Client: My target is a phage protein from Bacillales, possibly a single domain of it, and my binder is a nanobody.
Target sequence: MTMTNFKQKDFTSKGGKAYKFQFPGMRAASQISDRTKNKHGIPQEEKLGDEMMKHVIVQPKLSWDSFGDNKKEFNEVITAAYHFLEGVDEDEDEGEENGNDQ
Starting nanobody: QVQLVESGGGLVQAGGSLKVSCAASGRNLFSFYVAWFRQAPGKEREFVSGIRMFNETDYADSVKGRFTISRDNTKNTVSLQMDSLKPEDTAVYYCAAKENSLYPVYRPEKAEYWGQGTQVTVSS

Modelled complex:
Amino acid sequence: MTMTNFKQKDFTSKGGKAYKFQFPGMRAASQISDRTKNKHGIPQEEKLGDEMMKHVIVQPKLSWDSFGDNKKEFNEVITAAYHFLEGVDEDEDEGEENGNDQ
Amino acid sequence: QVQLVESGGGLVQAGGSLKVSCAASGRNLFSFYVAWFRQAPGKEREFVSGIRMFNETDYADSVKGRFTISRDNTKNTVSLQMDSLKPEDTAVYYCAAKENSLYPVYRPEKAEYWGQGTQVTVSS
Repeated sequence: MTMTNFKQKDFTSKGGKAYKFQFPGMRAASQISDRTKNKHGIPQEEKLGDEMMKHVIVQPKLSWDSFGDNKKEFNEVITAAYHFLEGVDEDEDEGEENGNDQ
Repeated sequence: QVQLVESGGGLVQAGGSLKVSCAASGRNLFSFYVAWFRQAPGKEREFVSGIRMFNETDYADSVKGRFTISRDNTKNTVSLQMDSLKPEDTAVYYCAAKENSLYPVYRPEKAEYWGQGTQVTVSS
């Protein structure tokens, strides 16, 4: 039995699709952060998306084609995976299209 | 950790255009939900527009089709192009941000960082 030392998180998107994230290790997380930036330290969204799909989102297996034309689903899932990787506190707001709900 | 500074406000005639910008320092805004709010005298601060990674944008109904939000990660800025301005658009415009937000920030109390505001005045 292989025992992982790293956290996992189950994430369900607003569209109802389930994903599993896994922390790839501290060294890998640092390398991912470096690879998502250009030489001037400016974040590159394509690189971030690629790194999340390759190294953080472990289920399902994703590629750039997995989302079709669903940009909202792609953006939500990649952002959630990045949030998990960076260890930022949970966002408790719902993923609904609520307008000005006072 | 993050400092936001708005600029570009001013006086413009109805029907005119103006661009306001929000420059960030301390950290790059690429992973933040960044929103513009506005507050007219005697009114509550209200959501105008927001943007996040992969250029997902949101607009209040009152500004759809007239305002365009954009982001420049190289300059670490978020801008709001305001066209077809009306006197009702007169307000202080505030830049706000929330780190790693999975969802739009429609309510001011959910934002984590605020700029000082820039005045936009639209005359008849």
Where does it sit?

Consultant: On a largely helical surface, around target Glu45 to Gly49 and Lys72 to His83, bordered by acidic loops. All structures and outcomes here are computational predictions, not experimental measurements. Numbering is sequential along each chain, with no antibody scheme. Each mutant is compared with the template, the best design so far.

Client: What does Phe54Tyr in CDR2 do?

Consultant: It ranks better and becomes the template. Phenylalanine lies against target Glu45, Phe74, Asn75 and Ile78. Tyrosine keeps most of that packing and adds hydrogen bonds to the target backbone at Glu45 and Gly49, so its hydroxyl probably anchors the ring. The nanobody also shifts, and its Glu56 gains a salt bridge to target Lys72.

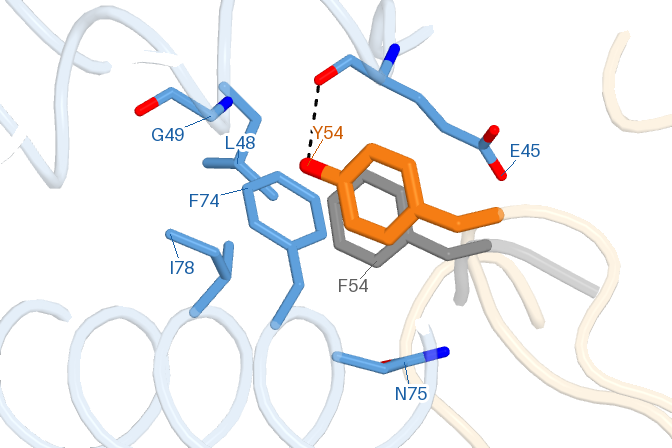
Phe54Tyr near target Glu45, Gly49, Phe74 and Ile78, with the old side chain gray, the new one orange and target residues blue. These views use one predicted model apiece and draw its polar contacts as dashes; only those that persist from model to model count as bonds in the text.

Client: And Lys110Glu in CDR3?

Consultant: Computed binding goes down sharply, and no reliable pose emerges. Lys110 has no lasting target contact to explain this, though reversing its charge may be unfavorable beside the target's acidic tail.

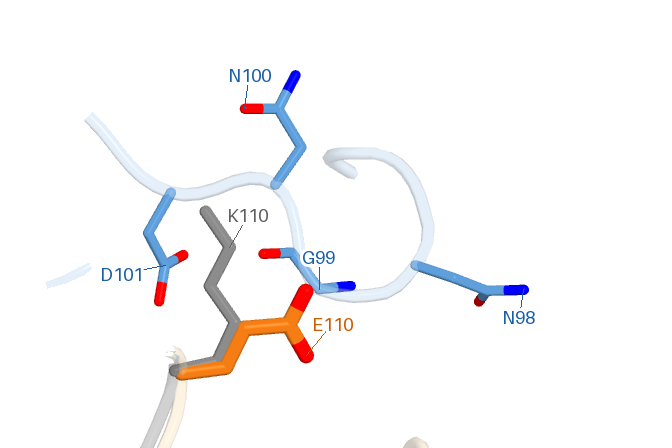
Lys110Glu, overlaid on the template's pose, near target Asn98 to Asp101.

Client: What about Glu56Gln in CDR2?

Consultant: That is expected to reduce affinity. Glutamine still hydrogen-bonds to target Asn75 but, being neutral, loses the salt bridge to target Lys72. Binder Asp58 loses its bridge to that lysine too. Negative charge seems useful in this corner.

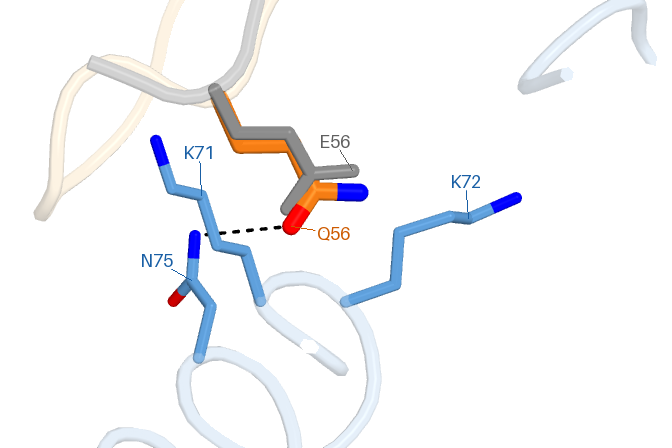
Glu56Gln with target Lys71, Lys72 and Asn75.

Client: How does Tyr54Trp + Ser101Leu fare?

Consultant: It ranks far worse, with no dependable placement. Tryptophan is bulkier and lacks Tyr54's hydroxyl, while leucine replaces a small CDR3 serine that only grazes target His83. Either change could be responsible.

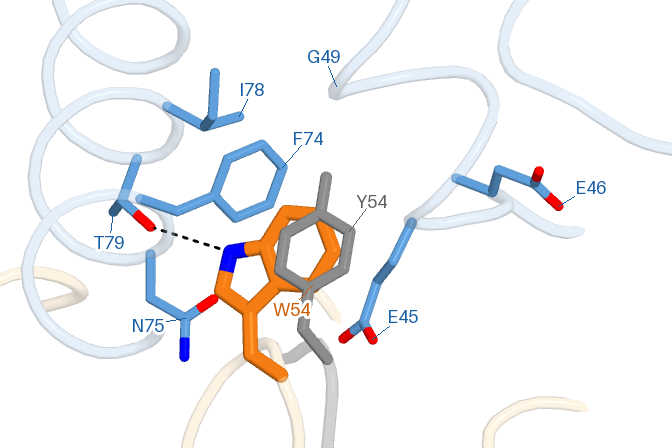
Tyr54Trp with target Glu45, Gly49, Phe74 and Ile78.

Client: What happens with Arg107Tyr in CDR3?

Consultant: It is predicted to destabilize the complex greatly, leaving the pose uncertain. Arg107 has no regular target partner, so contacts give no explanation. Its charge or its influence on loop shape might matter.

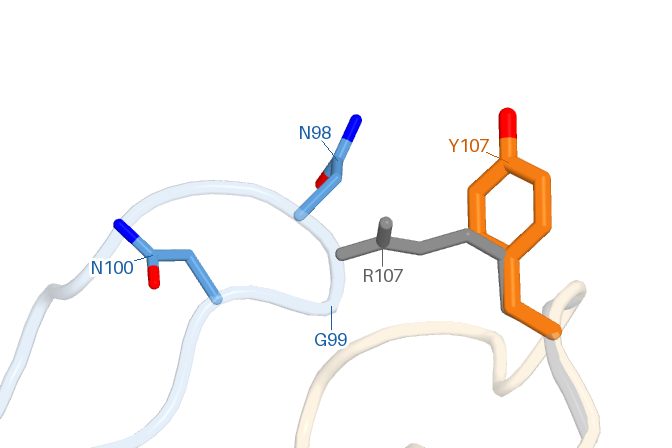
Arg107Tyr, overlaid on the template's pose, near target Asn98, Gly99 and Asn100.

Client: And Tyr103Leu in the same loop?

Consultant: This is expected to hurt badly, and the prediction settles on no clear arrangement. Tyr103 rests against target Lys14 and Glu76 and hydrogen-bonds to the latter. Leucine has neither ring nor hydroxyl, so it is probably a poor match for that polar patch.

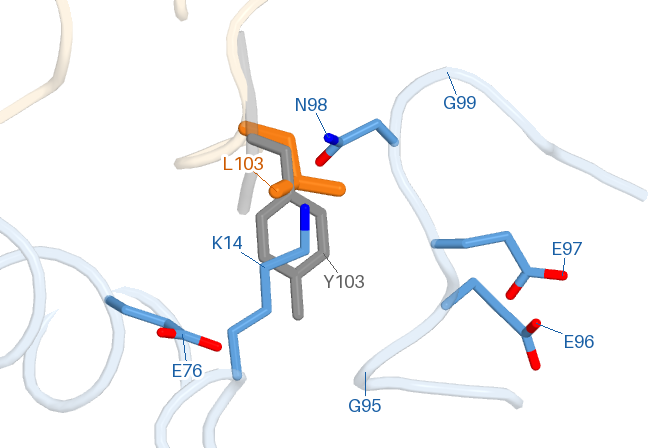
Tyr103Leu, overlaid on the template's pose, near target Lys14 and Glu76.

Client: What does Phe30Gln do in CDR1?

Consultant: It ranks far worse, without a trustworthy pose. Phe30 covers target Pro43, Gln44, Glu45 and Leu48. A flexible, polar glutamine presumably cannot replace a flat hydrophobic ring against the proline and leucine.

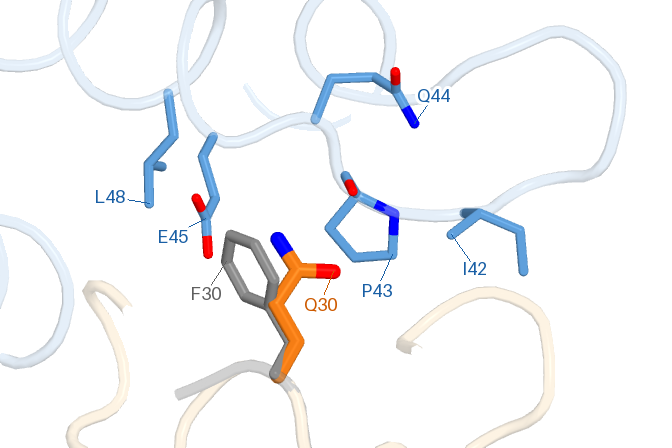
Phe30Gln, overlaid on the template's pose, near target Pro43, Glu45 and Leu48.

Client: How about Leu102Tyr in CDR3?

Consultant: Computed binding goes down steeply. Tyrosine retains leucine's contacts with target Phe11, Thr79 and Ala80 and also reaches Glu90. However, binder Tyr103 loses its hydrogen bond to target Glu76, and both salt bridges to target Lys72 disappear. The ring may fit at its neighbors' expense.

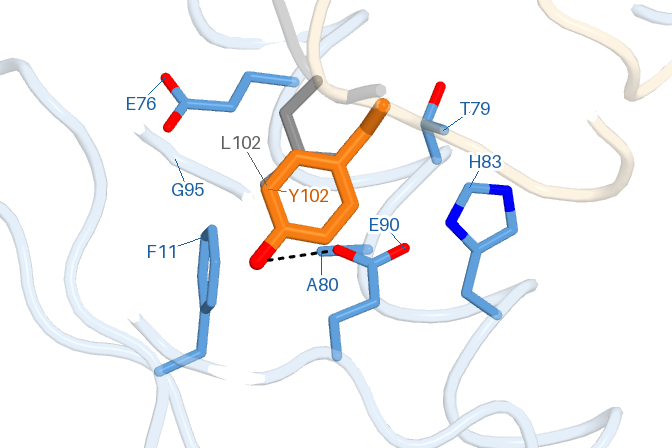
Leu102Tyr with target Phe11, Thr79, Ala80 and Glu90.

Client: And Asn100Gly, also in CDR3?

Consultant: It ranks about the same, so the template stays. Asparagine leans on target His83 and Val88, whereas glycine makes a backbone hydrogen bond to His83. The side chain appears dispensable.

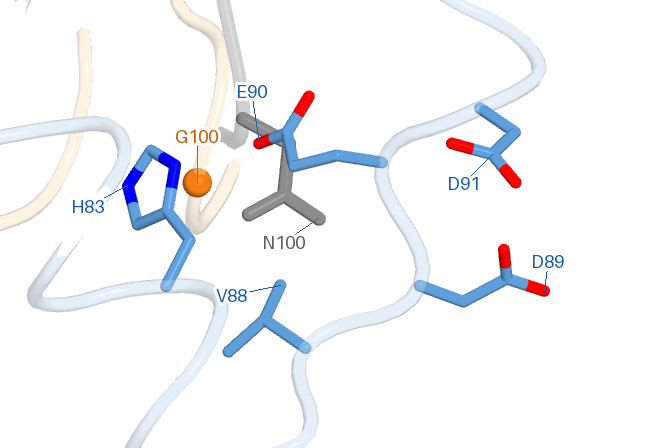
Asn100Gly with target His83 and Val88.

Client: What comes of Lys98Arg + Glu99Arg?

Consultant: The pair is predicted to stabilize the complex and becomes the template. Neither original CDR3 residue holds a target contact. Arg98 just brushes target Glu94, and Arg99 brushes His83 and Val88. As the pose shifts, binder Ser101 gains hydrogen bonds to target His83 and binder Met53 meets target Tyr82, though some CDR2 contacts go. Extra positive charge plausibly suits the acidic surroundings, but neither change can be credited alone.

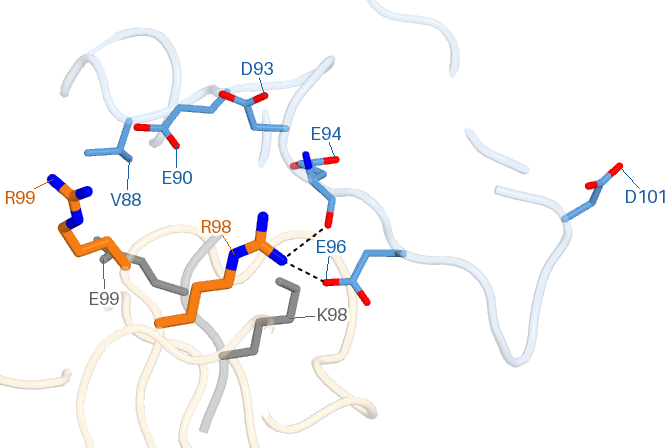
Lys98Arg + Glu99Arg near target Val88, Glu90 and Glu94.

Client: What about Arg98Trp?

Consultant: It is expected to reduce affinity substantially. Tryptophan loses the light touch on target Glu94 and finds no replacement. The nanobody moves, separating its Leu102 from target Phe11 and breaking its Tyr103 hydrogen bond to target Glu76. The lost charge or added bulk may unsettle CDR3.

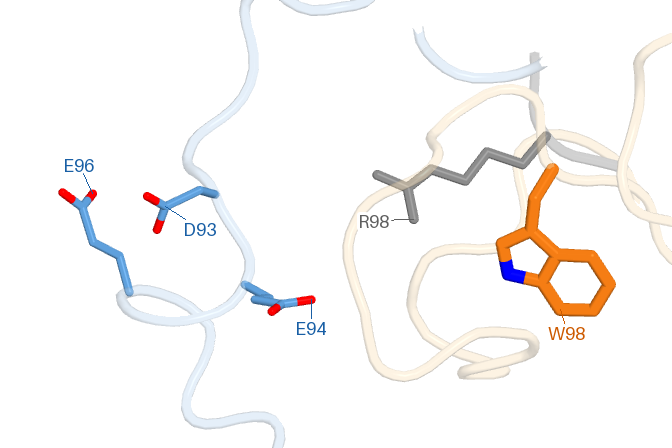
Arg98Trp near target Asp93, Glu94 and Glu96.

Client: And Leu102Gln?

Consultant: That mutant ranks worse. Leucine nestles among target Phe11, Glu76, Thr79 and Ala80, while glutamine keeps only Ala80 in a shifted pose. This largely nonpolar hollow seems to prefer a compact hydrophobic side chain.

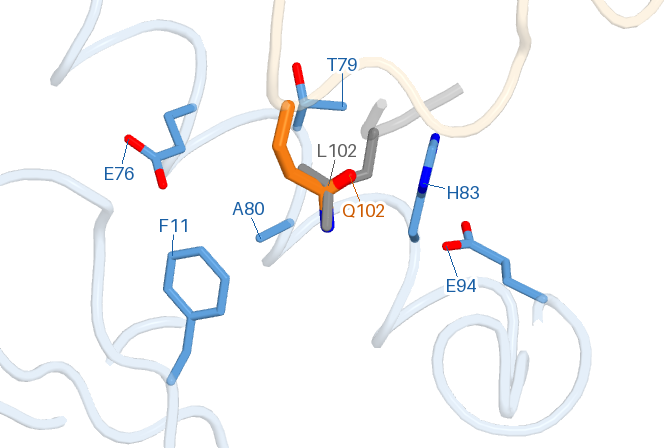
Leu102Gln with target Phe11, Glu76, Thr79 and Ala80.

Client: What does Ser101Gln do?

Consultant: Computed binding is essentially unchanged, and serine stays. Glutamine keeps the backbone hydrogen bond to target His83 but loses the side-chain one. The pose adjusts, and gains such as a salt bridge from framework Arg71 to target Glu45 may compensate.

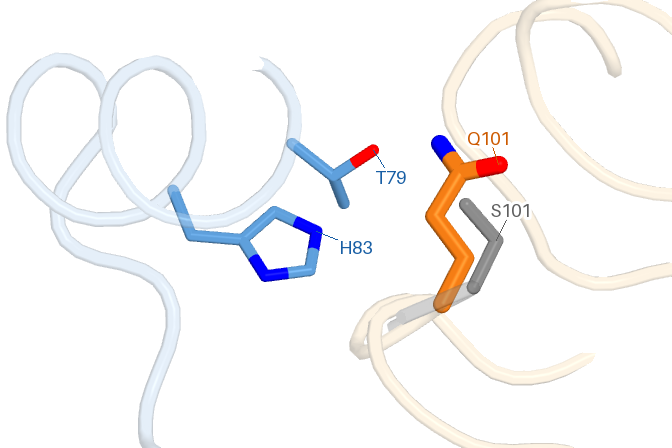
Ser101Gln with target Thr79 and His83.

Client: How does Asn100Tyr compare?

Consultant: It is expected to hurt. Asparagine's hydrogen bond to the target backbone at Val88 gives way to ring packing on His83 and Val88 and a backbone bond to His83. The pose moves, and binder Ser101 loses its bonds to that histidine. Since glycine is tolerated, bulk is the likelier problem.

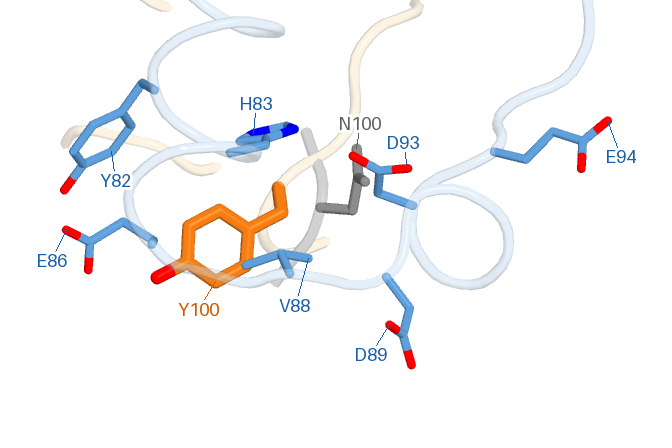
Asn100Tyr with target His83 and Val88.

Client: And Glu112Ser in CDR3?

Consultant: It is expected to enhance affinity and becomes the template. Neither residue has a persistent target contact, so the effect looks indirect, perhaps less repulsion from an acidic target. Binder Tyr54 regains hydrogen bonds to target Glu45 and Gly49, and binder Asn100 settles against target Val88.

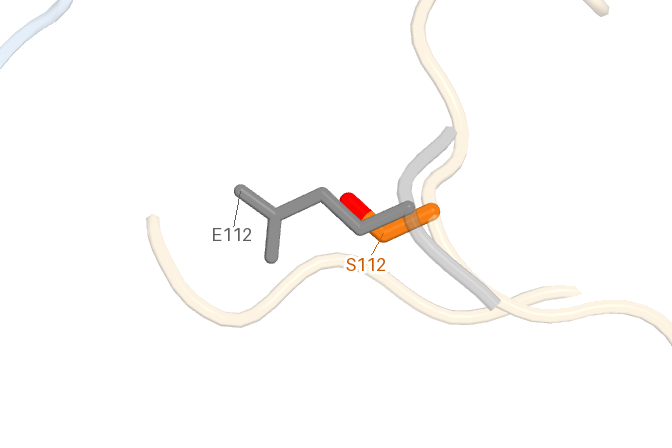
Glu112Ser, with no target residue close enough to draw.

Client: What about Leu102Met + Lys110Glu?

Consultant: Computed binding goes down. Methionine keeps target Phe11, Thr79 and Ala80 but loses Glu76, and Glu110, like the lysine, has no stable partner. The pose shifts, and binder Tyr103 lets go of target Lys14 and Glu76. Lys110Glu alone ranks far worse on an earlier template, so methionine is not necessarily the cause.

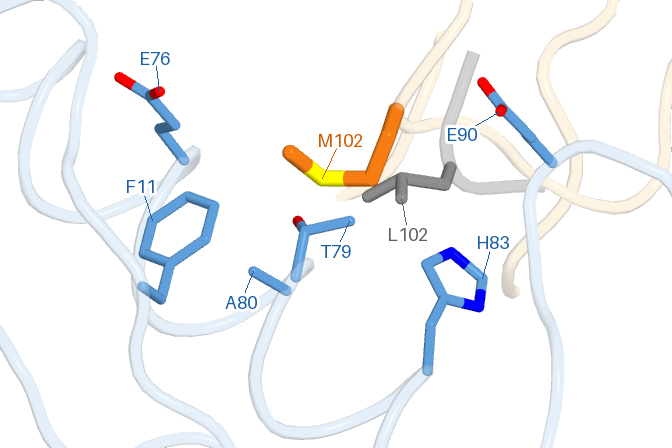
Leu102Met with target Phe11, Glu76, Thr79 and Ala80.

Client: Which design ranks best overall?

Consultant: The one carrying Phe54Tyr + Lys98Arg + Glu99Arg + Glu112Ser. It ranks far better than the start, and its interface is predicted with confidence.
Final nanobody: QVQLVESGGGLVQAGGSLKVSCAASGRNLFSFYVAWFRQAPGKEREFVSGIRMYNETDYADSVKGRFTISRDNTKNTVSLQMDSLKPEDTAVYYCAARRNSLYPVYRPEKASYWGQGTQVTVSS

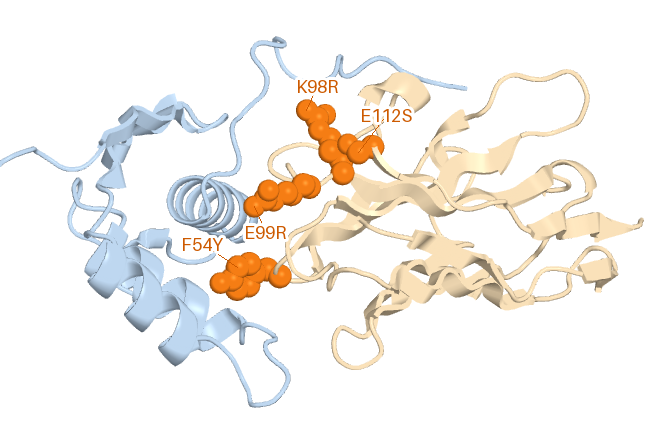
The final complex, with the target pale blue, the binder pale orange and side chains differing from the start as orange spheres.

Client: So what does this target want from a binder?

Consultant: The predictions favor an aromatic ring at binder position 30, over target Pro43 and Leu48, and tyrosine at 54, combining packing with hydrogen bonds to the target backbone. They also favor glutamate at 56, near target Lys72 and Asn75, leucine at 102, against target Phe11, Thr79 and Ala80, and tyrosine at 103, beside target Lys14 and Glu76.

Around these anchors, they favor a more positive CDR3, with arginines at 98 and 99, serine at 112, and Arg107 and Lys110 retained. Position 100 tolerates glycine and 101 tolerates glutamine. The predictions argue against large rings at 98, 100 and 102, polar replacements at 30 and 102, and added negative charge in CDR3.